The target is XisI protein from Cyanophyceae.

Target sequence: METITYQQLIKDIIENYAHKHPQDNDIETQIVCDTINNHYLLLYVGWQGEKQIYGCPIHVDIKDNKFWIQRDLTEQGIASQLLESGVSKENIVLGFRSPFNRKFTDFATP

Starting antibody Fv, numbered sequentially along each chain: VH: QVQLVESGGGVVRPGRSLRLSCAASGFTFKYHGMNWVRQAPGKGLEWVAYISSDGSSSYYRDSVKGRFTISRDDSKNTLYLQMNSLRTEDTAVYYCARAGNYEFGDSPLPSALPVWGLGTTVTVSS VL: DIVMTQSPLSLSVTPGEPASISCRSSQSLEVEEDISVLDWYLQKPGHSPQLLIYLASFRASGVPDRFSGSGSGTEYTLKISRVEAEDVGVYYCMQGLQFPLTFGQGTKLEIK

Predicted complex (target, then binder):
Amino acid sequence: METITYQQLIKDIIENYAHKHPQDNDIETQIVCDTINNHYLLLYVGWQGEKQIYGCPIHVDIKDNKFWIQRDLTEQGIASQLLESGVSKENIVLGFRSPFNRKFTDFATP
Amino acid sequence: QVQLVESGGGVVRPGRSLRLSCAASGFTFKYHGMNWVRQAPGKGLEWVAYISSDGSSSYYRDSVKGRFTISRDDSKNTLYLQMNSLRTEDTAVYYCARAGNYEFGDSPLPSALPVWGLGTTVTVSS
Amino acid sequence: DIVMTQSPLSLSVTPGEPASISCRSSQSLEVEEDISVLDWYLQKPGHSPQLLIYLASFRASGVPDRFSGSGSGTEYTLKISRVEAEDVGVYYCMQGLQFPLTFGQGTKLEIK
């Protein structure tokens, strides 16, 4: 990994995804980056006709110098993007998997 | 640039075998599940087989189960389909397709097919 | 197996006009509220299929915003707000909820 911080890396990934996946004018894309508590989210908020839209395609936390992927509805996958950016698999946790099932991945168990 | 390129298609008689290959580039192959999808001349799309990213799980459509074997070699970034006991109804263009990586809860889903190869043609005729 | 049924099977549209394609599944494709494992693909003449919409309503990377997907349960719709000449081809829905993956029969879109 060059000189980019983990915080900046996940912000860049989320921003790039949002740029490549524009939404209708009635649906707002909200990028939430809490750099104090290390929560990084992409949200869709709005309306499609009379149906309220509220969804979270990306949720990543940084805990104990590791990326915790809590939710990933991206077609490319957040873990693979982190790996391709030079993050070691030991610093990535598949938070959407149970602690038991994390043991059967190549990624970290906390 | 993400790319999938199939090879190994050809014309064979019923009962023979072929092995298809799919060379992957531009992404980290070992982190993605892979599929084969086929399309008979003038017909729609038909899923054939899936292999998980770690190679631990494989699934097949019923009409090919026992005859076809999907496999992967992560050191070569290559997906394979070994097709034995070929039948005329196996005649099709065969595509490899990368599975999406989105996840719901603790279990993987089959998921979307965001990346497709160029296709390779298999013709089974007497 | 989950059966996917598309309608219409063929569609002729004047350039600039909207188009709508329906897909029905033999069982619900929902995995949670507002999340259905239903994709839409376009196969242009002489080309490989390309992903347009995944999870019923998410546009794939690079797909124009004139394409939109909606639906839940067993009924799903792909809409094109203004059809352009490059939209010609065969559209397929696919369920990704369970193996075997299954496609609809396809809808051929042509320009009038």
């Amino acid at each position: 990994m060059e000189t980019i911080t983990y915080q900046q890396l996940i912000k860049d990934i989320i921003e790039n995804y949002a740029h490549k996946h524009p939404q209708d004018n009635d649906i707002e894309t909200q990028i939430v980056c809490d750099t104090i508590n290390n929560h990084y989210l992409l949200l869709y908020v709005g309306w499609q006709g009379e149906k309220q839209i509220y969804g979270c395609p990306i949720h990543v936390d940084i805990k104990d110098n590791k990326f915790w992927i809590q939710r990933d509805l991206t077609e490319q996958g957040i873990a693979s993007q982190l790996l391709e950016s030079g993050v070691s698999k030991e610093n990535i946790v598949l938070g959407f998997r149970s602690p038991f099932n994390r043991k059967f991945t190549d990624f970290a168990t906390p | 640039q993400v790319q999938l390129v199939e090879s190994g298609g050809g014309v064979v008689r019923p009962g023979r075998s072929l092995r298809l290959s799919c060379a992957a580039s531009g992404f980290t192959f070992k982190y993605h599940g892979m599929n084969w999808v086929r399309q008979a001349p003038g017909k729609g799309l038909e899923w054939v087989a899936y292999i998980s990213s770690d190679g631990s799980s494989s699934y097949y459509r019923d009409s090919v189960k026992g005859r076809f074997t999907i496999s992967r070699d992560d050191s070569k970034n290559t997906l394979y389909l070994q097709m034995n006991s070929l039948r005329t109804e196996d005649t099709a263009v065969y595509y490899c397709a990368r599975a999406g990586n989105y996840e719901f809860g603790d279990s993987p889903l089959p998921s979307a097919l965001p990346v497709w190869g160029l296709g390779t043609t298999v013709t089974v005729s007497s | 197996d989950i059966v996917m049924t598309q309608s219409p099977l063929s569609l002729s549209v004047t350039p600039g006009e909207p188009a709508s394609i329906s897909c029905r599944s033999s069982q619900s494709l929902e995995v949670e509220e507002d999340i259905s494992v239903l994709d839409w693909y376009l196969q242009k003449p002489g080309h490989s299929p390309q992903l347009l919409i995944y999870l019923a309503s998410f546009r794939a990377s690079g797909v124009p915003d004139r394409f939109s997907g909606s639906g839940s349960g067993t009924e799903y719709t792909l809409k094109i707000s203004r059809v352009e000449a490059e939209d010609v081809g065969v559209y397929y829905c696919m369920q990704g909820l369970q193996f075997p993956l299954t496609f609809g029969q396809g809808t051929k879109l042509e320009i009038k």

All structures here, and every verdict on whether binding rises, falls or holds, are computed rather than measured.

## Mutant 1: heavy 100

Q: What does heavy glycine 100 to leucine, in CDR-H3, do?

A: It matches the starting design in silico, so that design remains the current lead. Glycine only grazes target Glu75, while leucine rests against it. New hydrogen bonds reach target Arg97 and His21, but heavy Thr28 loses its bonds to target Glu84. The gains and losses may cancel.

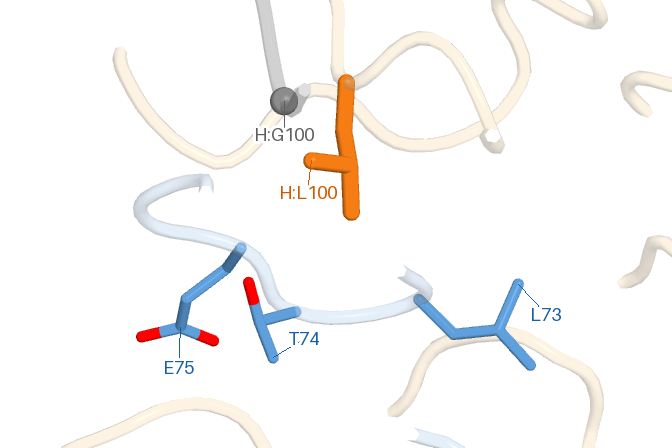
Heavy glycine 100 to leucine, with the old residue in gray, the new in orange, and target Leu73, Thr74 and Glu75 in blue. Each close-up shows one of several predicted models, with close polar atoms joined by dashes; the description keeps to bonds found in a majority of the models.

## Mutant 2: heavy 27

Q: How does heavy phenylalanine 27 to tyrosine, in CDR-H1, fare?

A: The mutant is level with the current lead in silico and is not kept. Either ring merely brushes target Glu84, and the added hydroxyl finds no partner on the target.

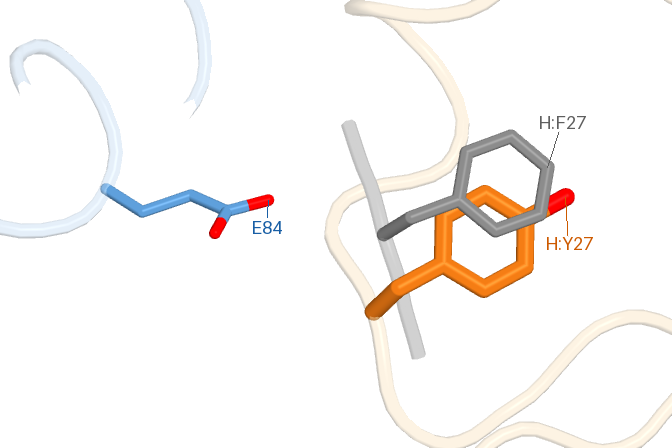
Heavy phenylalanine 27 to tyrosine, beside target Glu84.

## Mutant 3: heavy 105

Q: What about heavy glycine 105 to threonine, in CDR-H3?

A: It outperforms in silico and becomes the current lead. Like glycine, threonine only skims target Phe96 and Arg97, though the backbone of neighbouring heavy Asp106 gains a hydrogen bond to that arginine. The same bond appears in mutant 1 without a net benefit, so contacts do not fully explain the result. Threonine may steady the loop by restricting its backbone.

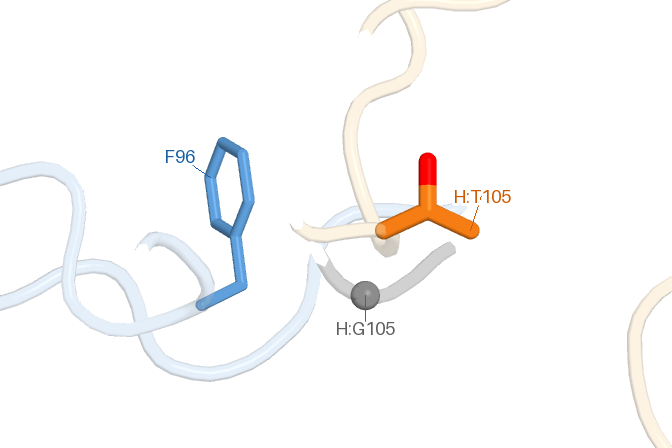
Heavy glycine 105 to threonine, near target Phe96.

## Mutant 4: heavy 104

Q: What follows from heavy phenylalanine 104 to tryptophan, also in CDR-H3?

A: This mutant underperforms the current lead in silico, so phenylalanine stays. The original ring lies against target Leu73, a good hydrophobic pairing. Tryptophan gives that up for a glancing touch on target Phe96, suggesting that the larger ring does not fit the same spot.

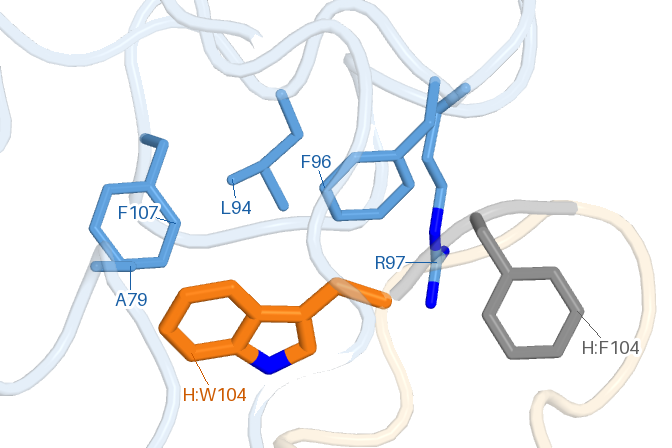
Heavy phenylalanine 104 to tryptophan, with the old binder overlaid on the new pose, among target Ala79, Leu94, Phe96, Arg97 and Phe107.

## Mutant 5: heavy 106

Q: How does the design respond to heavy aspartate 106 to leucine, further along CDR-H3?

A: It underperforms in silico, and the mutation is dropped. Aspartate nestles against target Arg97, Ser98 and Asn101 and hydrogen bonds with each. Leucine, whose side chain cannot hydrogen bond, holds no lasting contact, and heavy Pro108 also comes away from target Arg97. This polar patch appears to need a polar partner.

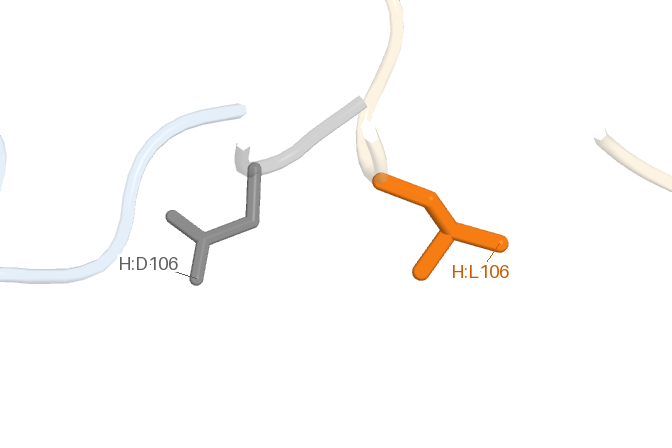
Heavy aspartate 106 to leucine, with the old binder overlaid on the new pose and no target residue near enough to draw.

## Mutant 6: light 58

Q: What happens with light phenylalanine 58 to leucine, in CDR-L2?

A: The mutant outperforms the current lead in silico and replaces it. Leucine keeps the ring's hydrophobic contacts with target Tyr44 and Leu73. Elsewhere, light Gly62 gains a backbone hydrogen bond with target Lys20, while heavy Tyr102 stops leaning on target Thr74. The smaller side chain may let this stretch of the light chain settle closer.

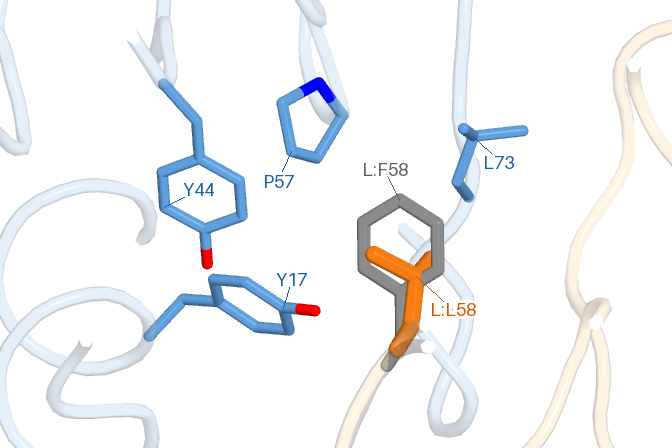
Light phenylalanine 58 to leucine, with target Tyr17, Tyr44, Pro57 and Leu73.

## Mutant 7: heavy 100

Q: On this updated background, what does heavy glycine 100 to leucine do in CDR-H3?

A: Here it underperforms in silico and is set aside. Leucine again presses against target Glu75, and light Tyr54 gains contacts nearby. However, heavy Asn101 loses its hydrogen bonds to the backbone of target Glu75 and Gln76, and heavy Tyr102 leaves target Leu73. The added bulk seems to displace its loop neighbours in this setting.

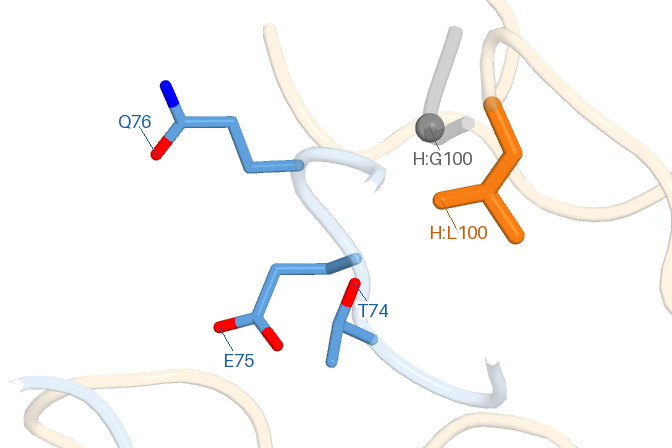
Heavy glycine 100 to leucine, alongside target Thr74, Glu75 and Gln76.

## Mutant 8: heavy 114

Q: What is the effect of heavy proline 114 to glycine, near the end of CDR-H3?

A: In silico it underperforms, leaving the current lead unchanged. Proline sits against target Glu75, which glycine hardly reaches. Light Tyr54 and Ser61 lose their hydrogen bonds to that glutamate, although heavy Arg98 gains a salt bridge with it. Some bulk nearby may help hold target Glu75 toward the light chain.

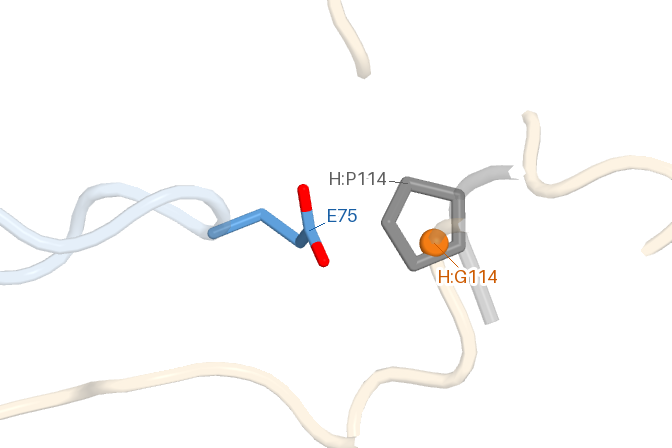
Heavy proline 114 to glycine, next to target Glu75.

## Mutant 9: heavy 32

Q: How does heavy histidine 32 to tyrosine, in CDR-H1, compare?

A: It performs on a par with the current lead in silico and is not adopted. Histidine brushes target Gln76, and tyrosine extends that faint contact to target Ser80 and Glu84. Heavy Thr28 and light Tyr54 gain hydrogen bonds while heavy Asn101 loses its bond to target Gln76, with no evident net benefit.

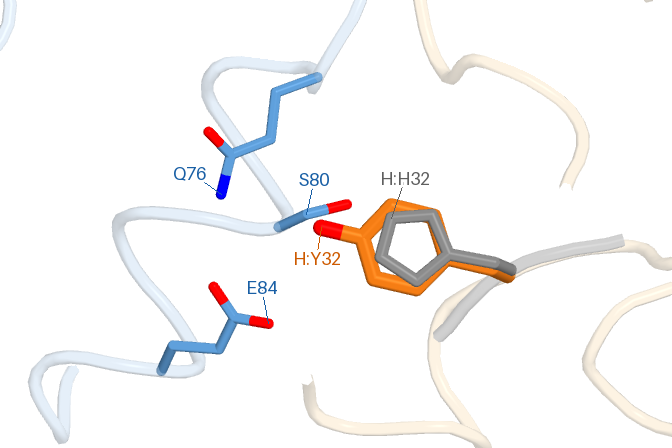
Heavy histidine 32 to tyrosine, with target Gln76, Ser80 and Glu84.

## Mutant 10: heavy 100 and 114

Q: What do heavy glycine 100 to leucine and heavy proline 114 to glycine do together in CDR-H3?

A: The pair outperforms in silico and becomes the current lead, although each mutation alone underperforms on the same background. Leucine takes over the contact with target Glu75 as position 114 withdraws. The hydrogen bonds lost in mutants 7 and 8 survive, though light Gly62 loses its bond to target Lys20 and heavy Asp106 sits less snugly on target Ser98.

A plausible reading is that the space beside target Glu75 suits a single side chain. Leucine plus proline can crowd it, and having neither leaves a gap.

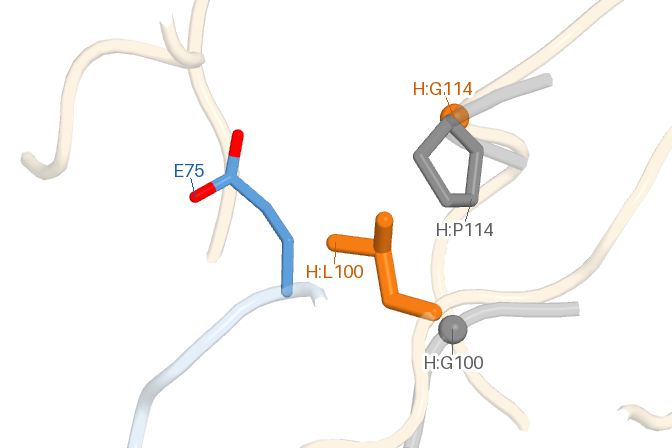
Heavy glycine 100 to leucine and heavy proline 114 to glycine, around target Glu75.

## Mutant 11: heavy 103 and light 61

Q: What comes of heavy glutamate 103 to arginine, in CDR-H3, with light serine 61 to lysine, in CDR-L2?

A: The combination underperforms the current lead in silico, and neither mutation is kept. Both positions retain their backbone hydrogen bonds. Arginine still lies against target Phe96, but replaces a salt bridge to target Arg97 with a like charge, while lysine brings its own positive charge up against target Lys20. Repulsion is a likely cause, though the share of each mutation is unknown.

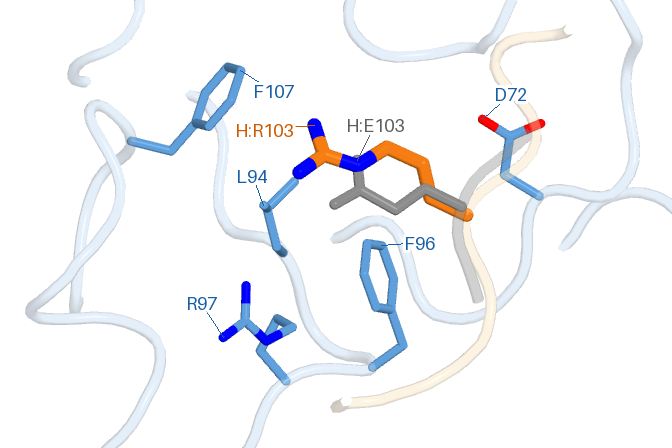
Heavy glutamate 103 to arginine, among target Asp72, Leu94, Phe96, Arg97 and Phe107.

## Mutant 12: light 99

Q: And light phenylalanine 99 to tyrosine, in CDR-L3?

A: The result is roughly a tie in silico, so the current lead stands. Neither ring makes sustained contact with the target. Light Arg59 loses its salt bridge to target Asp24, apparently at little cost.

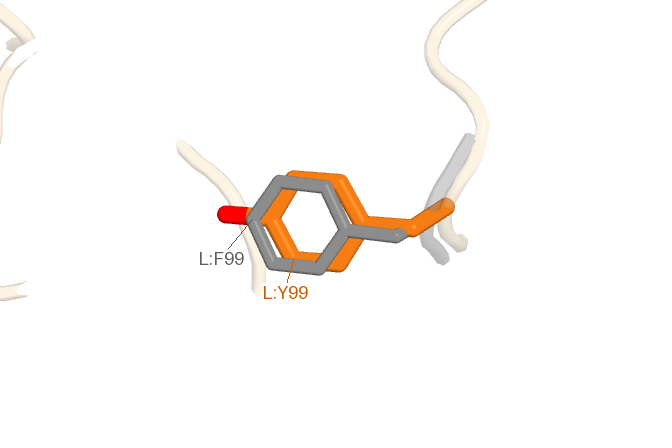
Light phenylalanine 99 to tyrosine, with no target residue close enough to show.

## Mutant 13: heavy 31 and 101

Q: How do heavy tyrosine 31 to valine, in CDR-H1, and heavy asparagine 101 to tyrosine, in CDR-H3, fare together?

A: They underperform the current lead by a wide margin in silico and are discarded. Position 31 trades target Ser80, Leu83 and Glu84, on a helix, for target Phe107. Position 101 gives up hydrogen bonds to the backbone of target Glu75 and Gln76 and rests on target Gly77 and Ala79 instead.

Heavy Tyr102 and Glu103 also lose their backbone pairing with target Thr74 and Asp72. CDR-H3 appears to slip out of register, but neither mutation can be singled out as the cause.

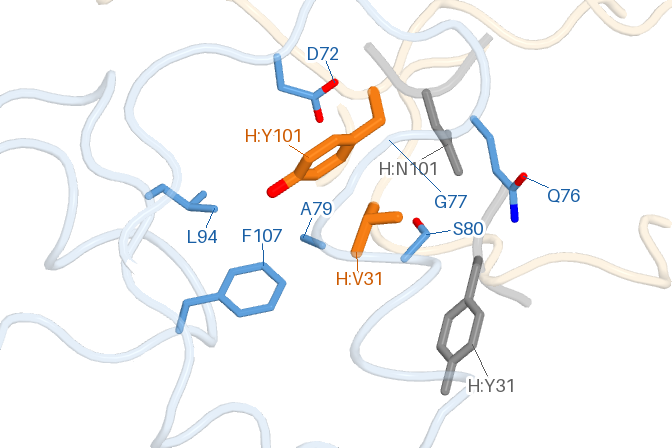
Heavy asparagine 101 to tyrosine and heavy tyrosine 31 to valine, with target residues including Gln76, Gly77, Ala79, Ser80 and Phe107.

## Mutant 14: light 54

Q: What does the framework mutation light tyrosine 54 to isoleucine do?

A: It underperforms in silico, so the current lead keeps tyrosine. The ring lies across target Leu73 and Glu75, and the residue hydrogen bonds to target Tyr17 and the backbone of target Leu73. Isoleucine, shorter and without a hydroxyl, loses the bonds and makes only faint contact, which probably explains the decline.

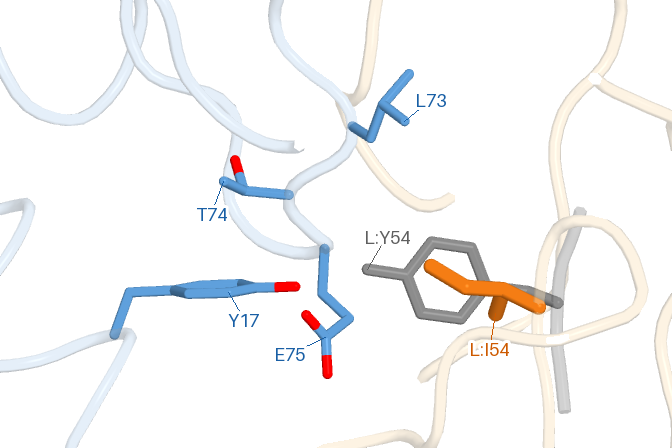
Light tyrosine 54 to isoleucine, with target Tyr17, Leu73, Thr74 and Glu75.

## What the predictions favor

The best design is mutant 10, which far outperforms the start in silico and has a confidently predicted interface. It carries heavy glycine 100 to leucine, heavy glycine 105 to threonine, heavy proline 114 to glycine and light phenylalanine 58 to leucine.

Final sequence: VH: QVQLVESGGGVVRPGRSLRLSCAASGFTFKYHGMNWVRQAPGKGLEWVAYISSDGSSSYYRDSVKGRFTISRDDSKNTLYLQMNSLRTEDTAVYYCARALNYEFTDSPLPSALGVWGLGTTVTVSS VL: DIVMTQSPLSLSVTPGEPASISCRSSQSLEVEEDISVLDWYLQKPGHSPQLLIYLASLRASGVPDRFSGSGSGTEYTLKISRVEAEDVGVYYCMQGLQFPLTFGQGTKLEIK

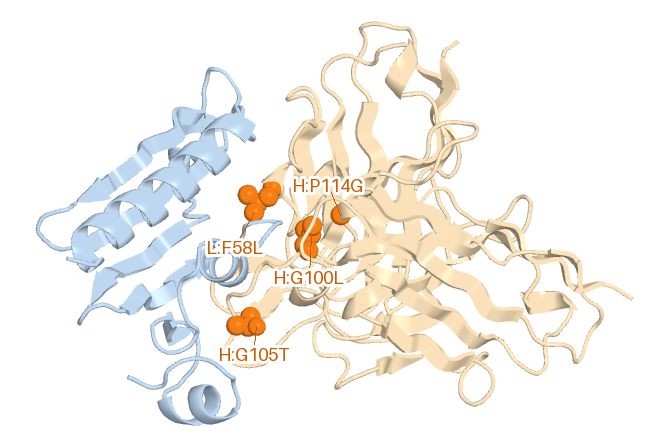
The whole final complex, with the target in pale blue, the binder in pale orange and side chains that differ from the start as orange spheres.

The predictions favor a binder built around target residues 72 to 76. Heavy Asn101, Tyr102 and Glu103 pair with that stretch backbone to backbone. Target Leu73 is surrounded by aromatic and aliphatic side chains: heavy Tyr102 and Phe104, and light Ile35, Tyr54, Leu55 and Leu58. Beside target Glu75, the preferred arrangement is leucine at heavy 100 together with glycine at heavy 114.

Around this core, the models favor acidic residues at heavy 103 and 106, facing target Arg97 and its polar neighbours, and threonine over glycine at heavy 105. Heavy Thr28 and Tyr31 cover the target helix around Glu84.

The predictions argue against a larger ring at heavy 104, a hydrophobic side chain at heavy 106, losing the tyrosine at light 54, and changing heavy 100 or 114 alone. They also disfavor, as pairs, positive charges at heavy 103 and light 61, and above all valine at heavy 31 with tyrosine at heavy 101.